Minibinder designs against a Pseudoxanthomonas monooxygenase

The target is an antibiotic biosynthesis monooxygenase from Pseudoxanthomas.

Target sequence: MYPDTPPTSVSYRYGLATFIKVQEGARDAFIDVLGEVATVACQTPGCLDYIISLVPGEPHGVFVTEFWRSIDDQRGALHRPEIVALIERCSPLIDRVEQRALEPVA

Starting binder: SKEERRKLKKVVLVALEYLEGVEKGEIEVDPFAFEDLKERAKKALGGEKVKSKQGLGILIRAAMIATPEDKEDIREQIKELRKKLKELQ

Here is the predicted structure of the unmutated complex.
């Protein structure tokens, strides 16, 4: 049973899995910009992991796994002006995005 | 330009319609929302694809809502987009 009160520790976590399909020929440029996003995000309080991965069999695919101390910390990072600007820069390179919120259990 | 402002206004309205629908519980969070929002915006532009970085950025940020329980993020985006709409007239 999930408790009604906030936990007293920082073990409570929020995860986010994002698959991004980029435009043809754009993957290297996209990863360069996304690397800047990862750098800024990981300087943000509450960022536990921000990992950019290639997906075998998906020549235009990029997968991002994020883990945060809380959803509020991830939201805070997403609204930082540097992050907003970087997302604007890479948005023409993006064809599709699929995203799932994760609740870590281990 | 006035034409670029008109186009961006339409993109903002498309994003707002989605976010307001999700916030009210009338629309489910769509894991493929970016594709759908781009198509809705294209229709609003008379068949022209959204080309501006700012317009695409607005659509991708709206599409990155992963859970309807993040009401503060949804409301924050709605507030920002309403401010943007006012600036664009």
């Amino acid at each position: 049973m999930y408790p009604d009160t906030p936990p007293t520790s920082v073990s409570y976590r929020y995860g986010l899995a994002t698959f991004i399909k980029v435009q043809e020929g754009a993957r290297d440029a996209f990863i360069d910009v996304l690397g800047e996003v990862a750098t800024v995000a990981c300087q943000t309080p509450g960022c536990l992991d921000y990992i950019i991965s290639l997906v075998p069999g998906e020549p235009h695919g990029v997968f991002v796994t994020e883990f945060w101390r809380s959803i509020d910390d991830q939201r805070g990072a997403l609204h930082r002006p540097e992050i907003v600007a970087l997302i604007e820069r890479c948005s023409p390179l993006i064809d599709r995005v699929e995203q799932r919120a994760l609740e870590p259990v281990a | 330009s006035k034409e670029e402002r008109r186009k961006l206004k339409k993109v903002v309205l498309v994003a707002l319609e989605y976010l307001e629908g999700v916030e009210k519980g009338e629309i489910e969070v769509d894991p493929f929302a970016f594709e759908d929002l781009k198509e809705r915006a294209k229709k609003a532009l008379g068949g022209e694809k959204v080309k501006s970085k700012q317009g695409l950025g607005i659509l991708i940020r709206a599409a990155m809502i992963a859970t309807p329980e993040d009401k503060e993020d949804i409301r924050e985006q709605i507030k920002e987009l309403r401010k943007k709409l006012k600036e664009l007239q």

All structures and outcomes here are computed predictions, not measurements.

Design 1. Imagine a binder that differs from the starting sequence, the first reference, only by R61E. How would its affinity compare? Prediction: Far lower. In the binder's third helix, R61 hydrogen-bonds to target H79 and the backbone of target L78. With glutamate, the binder has no reliable placement on the target. The shorter, negative side chain probably cannot replace arginine as a hydrogen-bond donor.

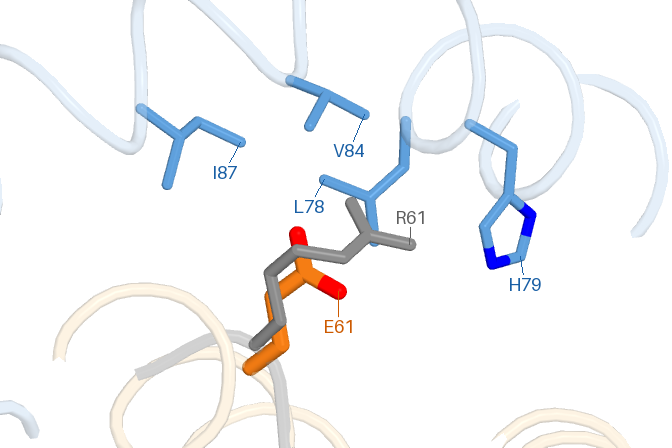
R61E is shown with the old side chain in gray, the new one in orange, and target L78, H79, V84 and I87 in blue. Each close-up shows one of several predicted models, with close polar atoms joined by dashes; a bond that most other predictions lack is treated as absent in the text.

Design 2. Is I60R with D73P beneficial, detrimental or neutral? Prediction: Strongly detrimental. Binder I60, in helix 3, rests against target I94 and V97, while binder D73, in helix 4, contacts target R75 and hydrogen-bonds to H79. No convincing complex forms. Arginine puts a charge against nonpolar residues and proline can disrupt a helix, so either could be responsible.

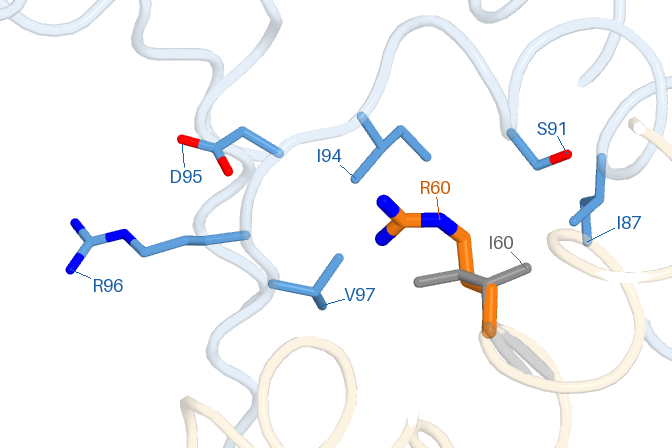
I60R, laid onto the reference pose, is shown with target I87, S91, I94 and V97.

Design 3. Would a variant with G57N and D70W bind less well than the reference? Prediction: Yes, much less well. The backbone of binder G57, in helix 3, hydrogen-bonds to target S91, and the binder's loop residue D70 lies against target I71. With both enlarged, the binding arrangement becomes uncertain. Crowding is plausible at either site.

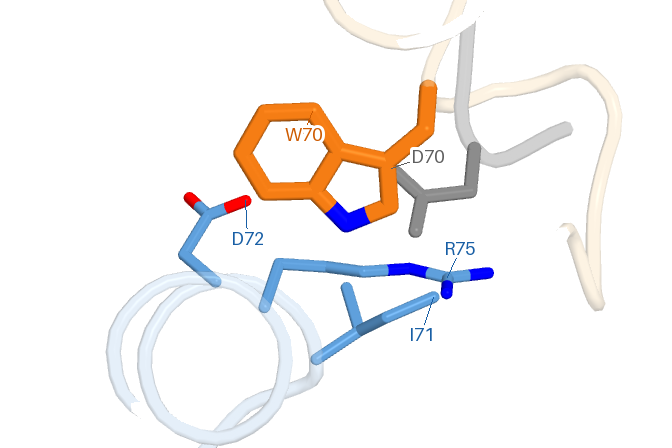
D70W is shown with target I71, D72 and R75.

Design 4. Would I65N make a stronger or a weaker candidate for binding? Prediction: Weaker, it seems. Binder I65, in helix 3, only grazes target Q99, and asparagine grazes target L78 instead. Elsewhere, binder A66 loses target Q99 and A101, and binder F34 loses target D95, while binder F32 and M64 gain target R96 and V97, respectively. The cost may come from this wider rearrangement.

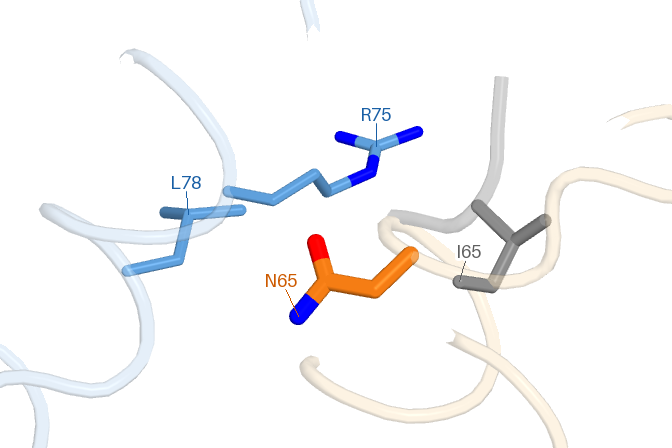
I65N is shown with target R75 and L78.

Design 5. Suppose the only mutation is M64S. How would affinity compare? Prediction: Lower than the reference. Binder M64, in helix 3, lightly touches target L78, I87 and Q99, and the serine variant cannot be placed with confidence. A small polar side chain probably leaves the target's leucine and isoleucine poorly covered.

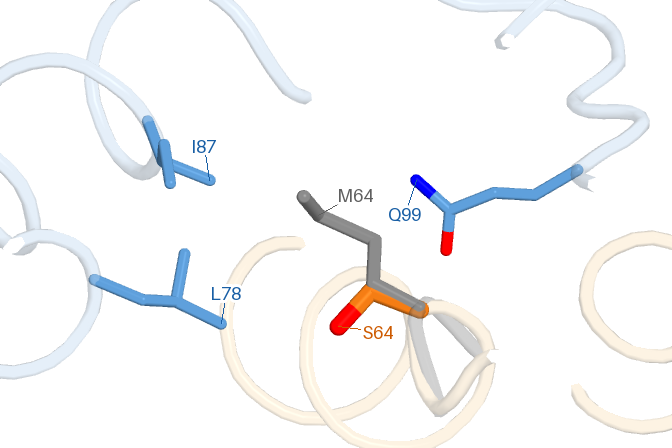
M64S, laid onto the reference pose, is shown with target L78, I87 and Q99.

Design 6. Which label fits L56K: beneficial, detrimental or neutral? Prediction: Strongly detrimental. Binder L56, in helix 3, sits against target S91 and P92, and lysine leaves no dependable model of the complex. Proline's ring offers a nonpolar surface, which likely suits a branched hydrocarbon better than a flexible, charged chain.

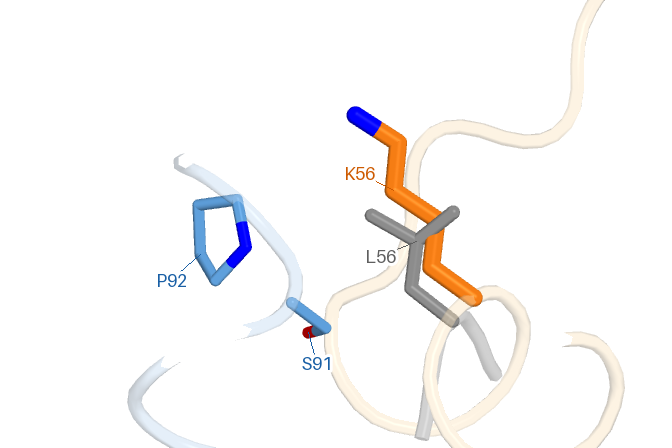
L56K is shown with target S91 and P92.

Design 7. Would Q54A with M64Q bind less well than the reference? Prediction: Yes, far less well. Both binder residues make light contact from helix 3, Q54 with target E88 and M64 with target L78, I87 and Q99. The variant finds no clear seat on the target. A polar residue at 64 may again be the trouble, although Q54A could contribute.

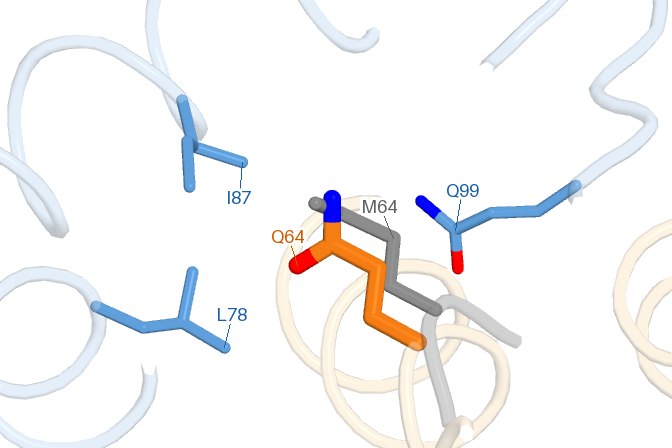
M64Q is shown with target L78, I87 and Q99.

Design 8. Would F34E be a stronger or a weaker candidate? Prediction: Much weaker, it seems. From helix 2, binder F34 covers target I94, D95 and V97, where a loop runs into a strand. Glutamate leaves the binding arrangement unresolved, probably because it trades an aromatic ring for a negative charge beside two nonpolar residues and an aspartate.

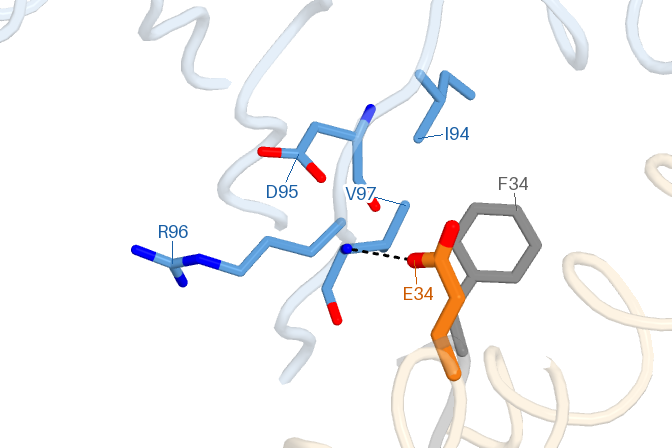
F34E is shown with target I94, D95, R96 and V97.

Design 9. Imagine changing the reference only by E35D. How would its affinity compare? Prediction: Higher. Binder E35, in helix 2, lies against target R96 and forms a salt bridge with it. Aspartate keeps both interactions and adds a hydrogen bond to the backbone of target V97, though binder T67 loses target A101. Being one carbon shorter seems to position the acid better against the strand. E35D is carried forward into the new reference.

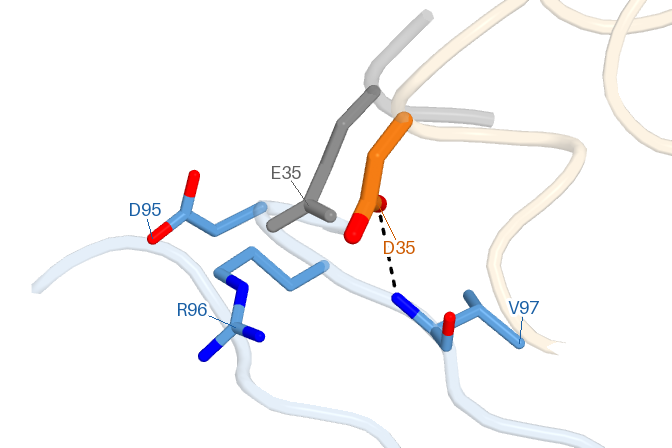
E35D is shown with target D95, R96 and V97.

Design 10. Is L56A beneficial, detrimental or neutral? Prediction: Strongly detrimental. Binder L56 covers target S91 and P92, and trimming it to alanine leaves no trustworthy placement. Alanine adds no charge, so this result and L56K together suggest that the site needs nonpolar bulk.

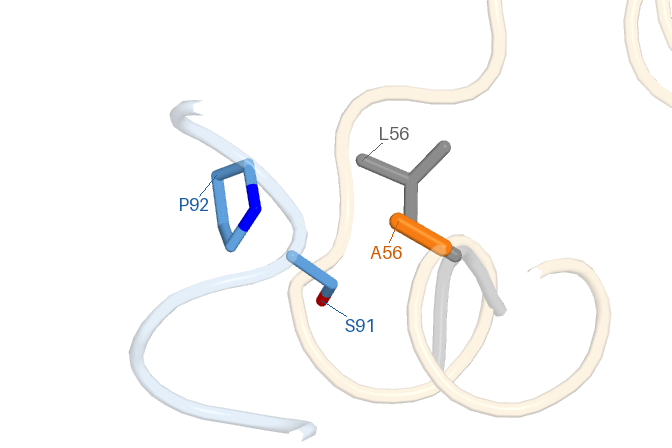
L56A is shown with target S91 and P92.

Design 11. Would K53A bind less well than the reference? Prediction: No, it would bind better. Binder K53, in helix 3, contacts target P92, whereas alanine meets both E88 and P92. Binder E72 also gains a salt bridge with target R75. The small side chain may let the binder settle closer to the target's helix. K53A joins E35D in the reference.

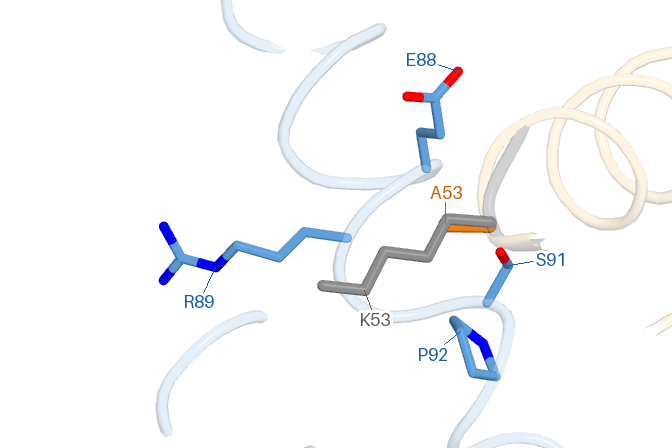
K53A is shown with target E88, R89, S91 and P92.

Design 12. Would G57N alone make a stronger or a weaker candidate? Prediction: Much weaker, it seems. Binder G57 only brushes target E88 and S91 in this reference, yet asparagine yields no credible complex. Glycine probably allows a close approach that leaves little room for a side chain. This mutation could be enough to explain design 3, though the effect of D70W remains unknown.

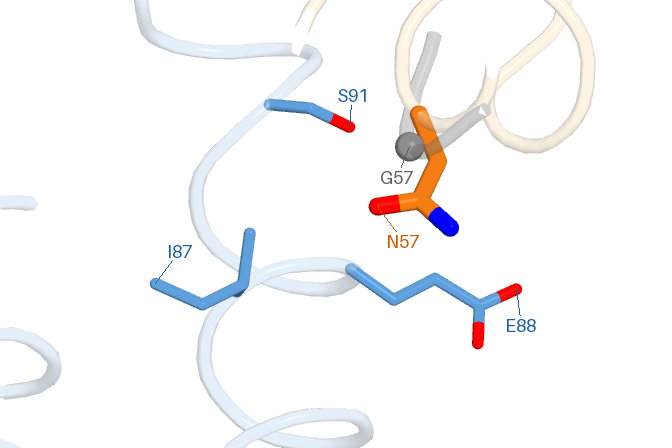
G57N is shown with target I87, E88 and S91.

Design 13. Suppose the reference acquires L56Q and E76Q. How would its affinity compare? Prediction: Far lower. Binder L56 rests on target S91 and P92, while binder E76, in helix 4, scarcely reaches target H79. The variant's position on the target is uncertain. Losing leucine would fit the other results at 56, but the two mutations are not separated here.

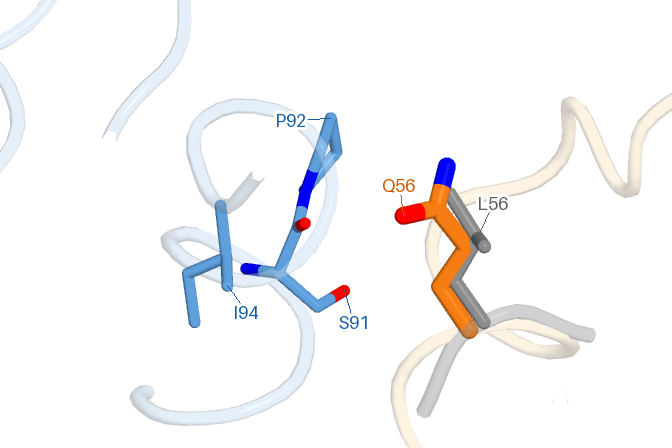
L56Q is shown with target S91, P92 and I94.

Design 14. Which label fits A53Y: beneficial, detrimental or neutral? Prediction: Strongly detrimental. Tyrosine keeps binder A53's contacts with target E88 and P92 and adds R89, so the contacts alone do not explain the drop. Since alanine outranks both lysine and tyrosine, small size may be what matters.

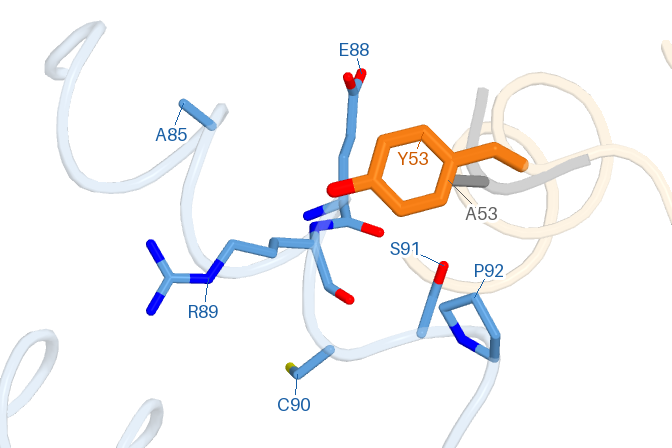
A53Y is shown with target E88, R89, S91 and P92.

Design 15. Would Q54K with M64L bind less well than the reference? Prediction: No, it would bind far better. Binder K54, like the glutamine before it, only skims target E88. Binder M64 lies against target L78 and I87 in this reference, and leucine keeps just L78. In helix 4, binder D73 gains a salt bridge with target R75 as binder E72 loses its contact and bridge there, and binder Q77 reaches target H79. Binder D70 also comes near the like-charged target D72. Lysine may attract E88, and leucine may seat the helices differently, but neither can take the credit alone. Both enter the reference.

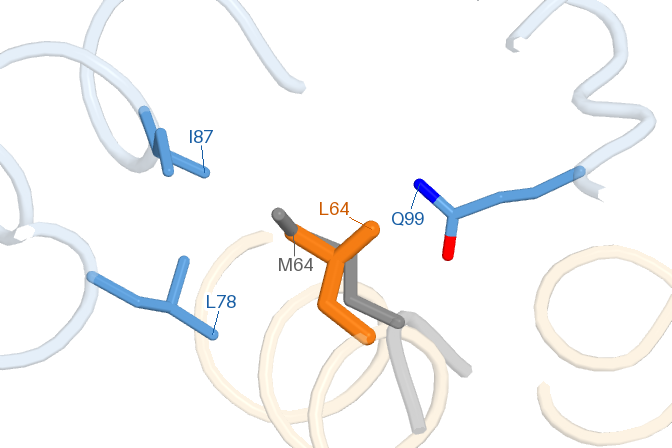
M64L is shown with target L78, I87 and Q99.

Design 16. Would D35E with D70E be a stronger or a weaker candidate? Prediction: Weaker, it seems. Binder E35 still touches target R96 but loses the salt bridge and the hydrogen bond to the V97 backbone. Binder E70 gains target I71 while staying near the negative D72. Binder R61 adds packing against target H79, but binder Q77 loses it, and binder A53 loses target E88. The losses at 35 agree with design 9, though D70E may share the cost.

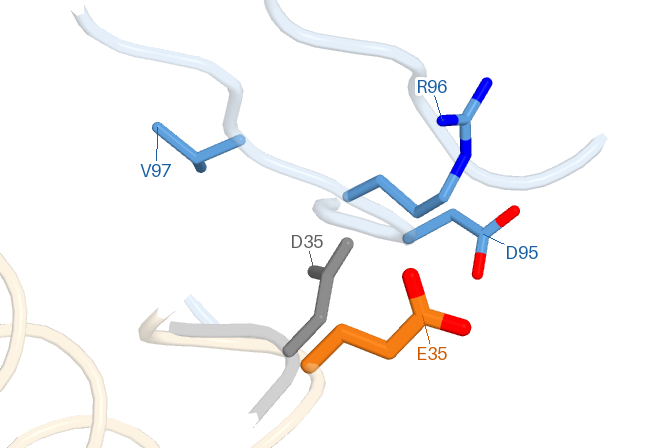
D35E is shown with target D95, R96 and V97.

Design 17. Imagine a version that differs only by F32Y and D73I. How would its affinity compare? Prediction: Far lower than the reference. In a binder loop, Y32 keeps phenylalanine's contact with target E98 and adds a hydrogen bond. Binder I73 touches target I71 and R75 but gives up aspartate's salt bridge with R75 and its packing and hydrogen bond with H79. Binder I65, T67 and P68 gain contacts, while binder R61 loses target V84 and binder Q77 loses target H79. Losing the polar bonds at 73 is a plausible cause, but F32Y is not tested alone.

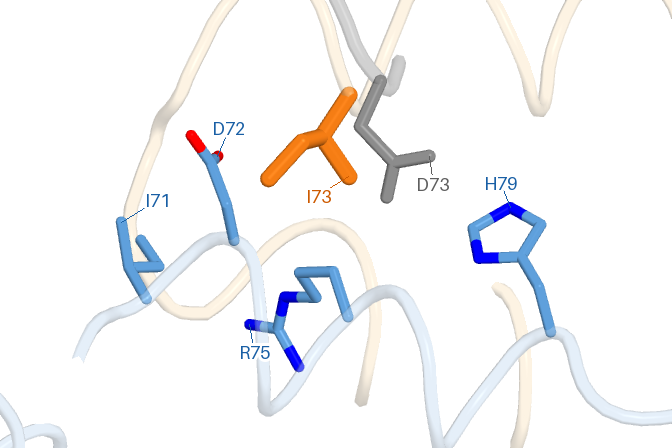
D73I is shown with target I71, D72, R75 and H79.

The best overall is design 15, which carries E35D, K53A, Q54K and M64L. Its interface is modelled with confidence, and it is predicted to bind far better than the start.

Final binder: SKEERRKLKKVVLVALEYLEGVEKGEIEVDPFAFDDLKERAKKALGGEKVKSAKGLGILIRAALIATPEDKEDIREQIKELRKKLKELQ

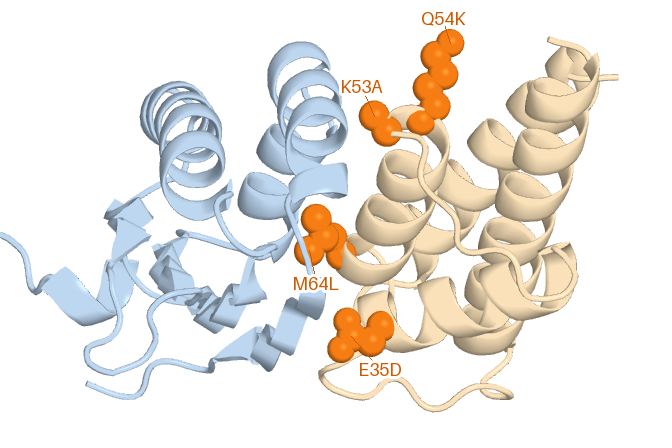
The final complex is shown with the target in pale blue, the binder in pale orange and the side chains that differ from the start as orange spheres.

What does this target want from a binder? Along the target's I94 to E98 stretch, the predictions favor an aromatic residue at binder position 34 and a short acid at 35 that reaches both target R96 and the V97 backbone. Against target E88, S91 and P92, they favor small residues at binder positions 53 and 57, with leucine's nonpolar bulk at 56.

Around target R75, L78 and H79, they favor a long hydrogen-bond donor, arginine, at binder position 61 and a nonpolar side chain at 64, best as leucine paired with lysine at 54. Isoleucine at binder position 60 and aspartate at 73 also look worth keeping, though that evidence comes from paired mutations.

On the binder, the predictions argue against acids at 34 or 61, bulk at 53 or 57, small or polar replacements at 56, and polar residues at 64 or 65. They also caution against judging a position by its contacts alone: a glycine that hardly touches the target can be hard to replace, and a tyrosine that touches more of it can rank far below alanine.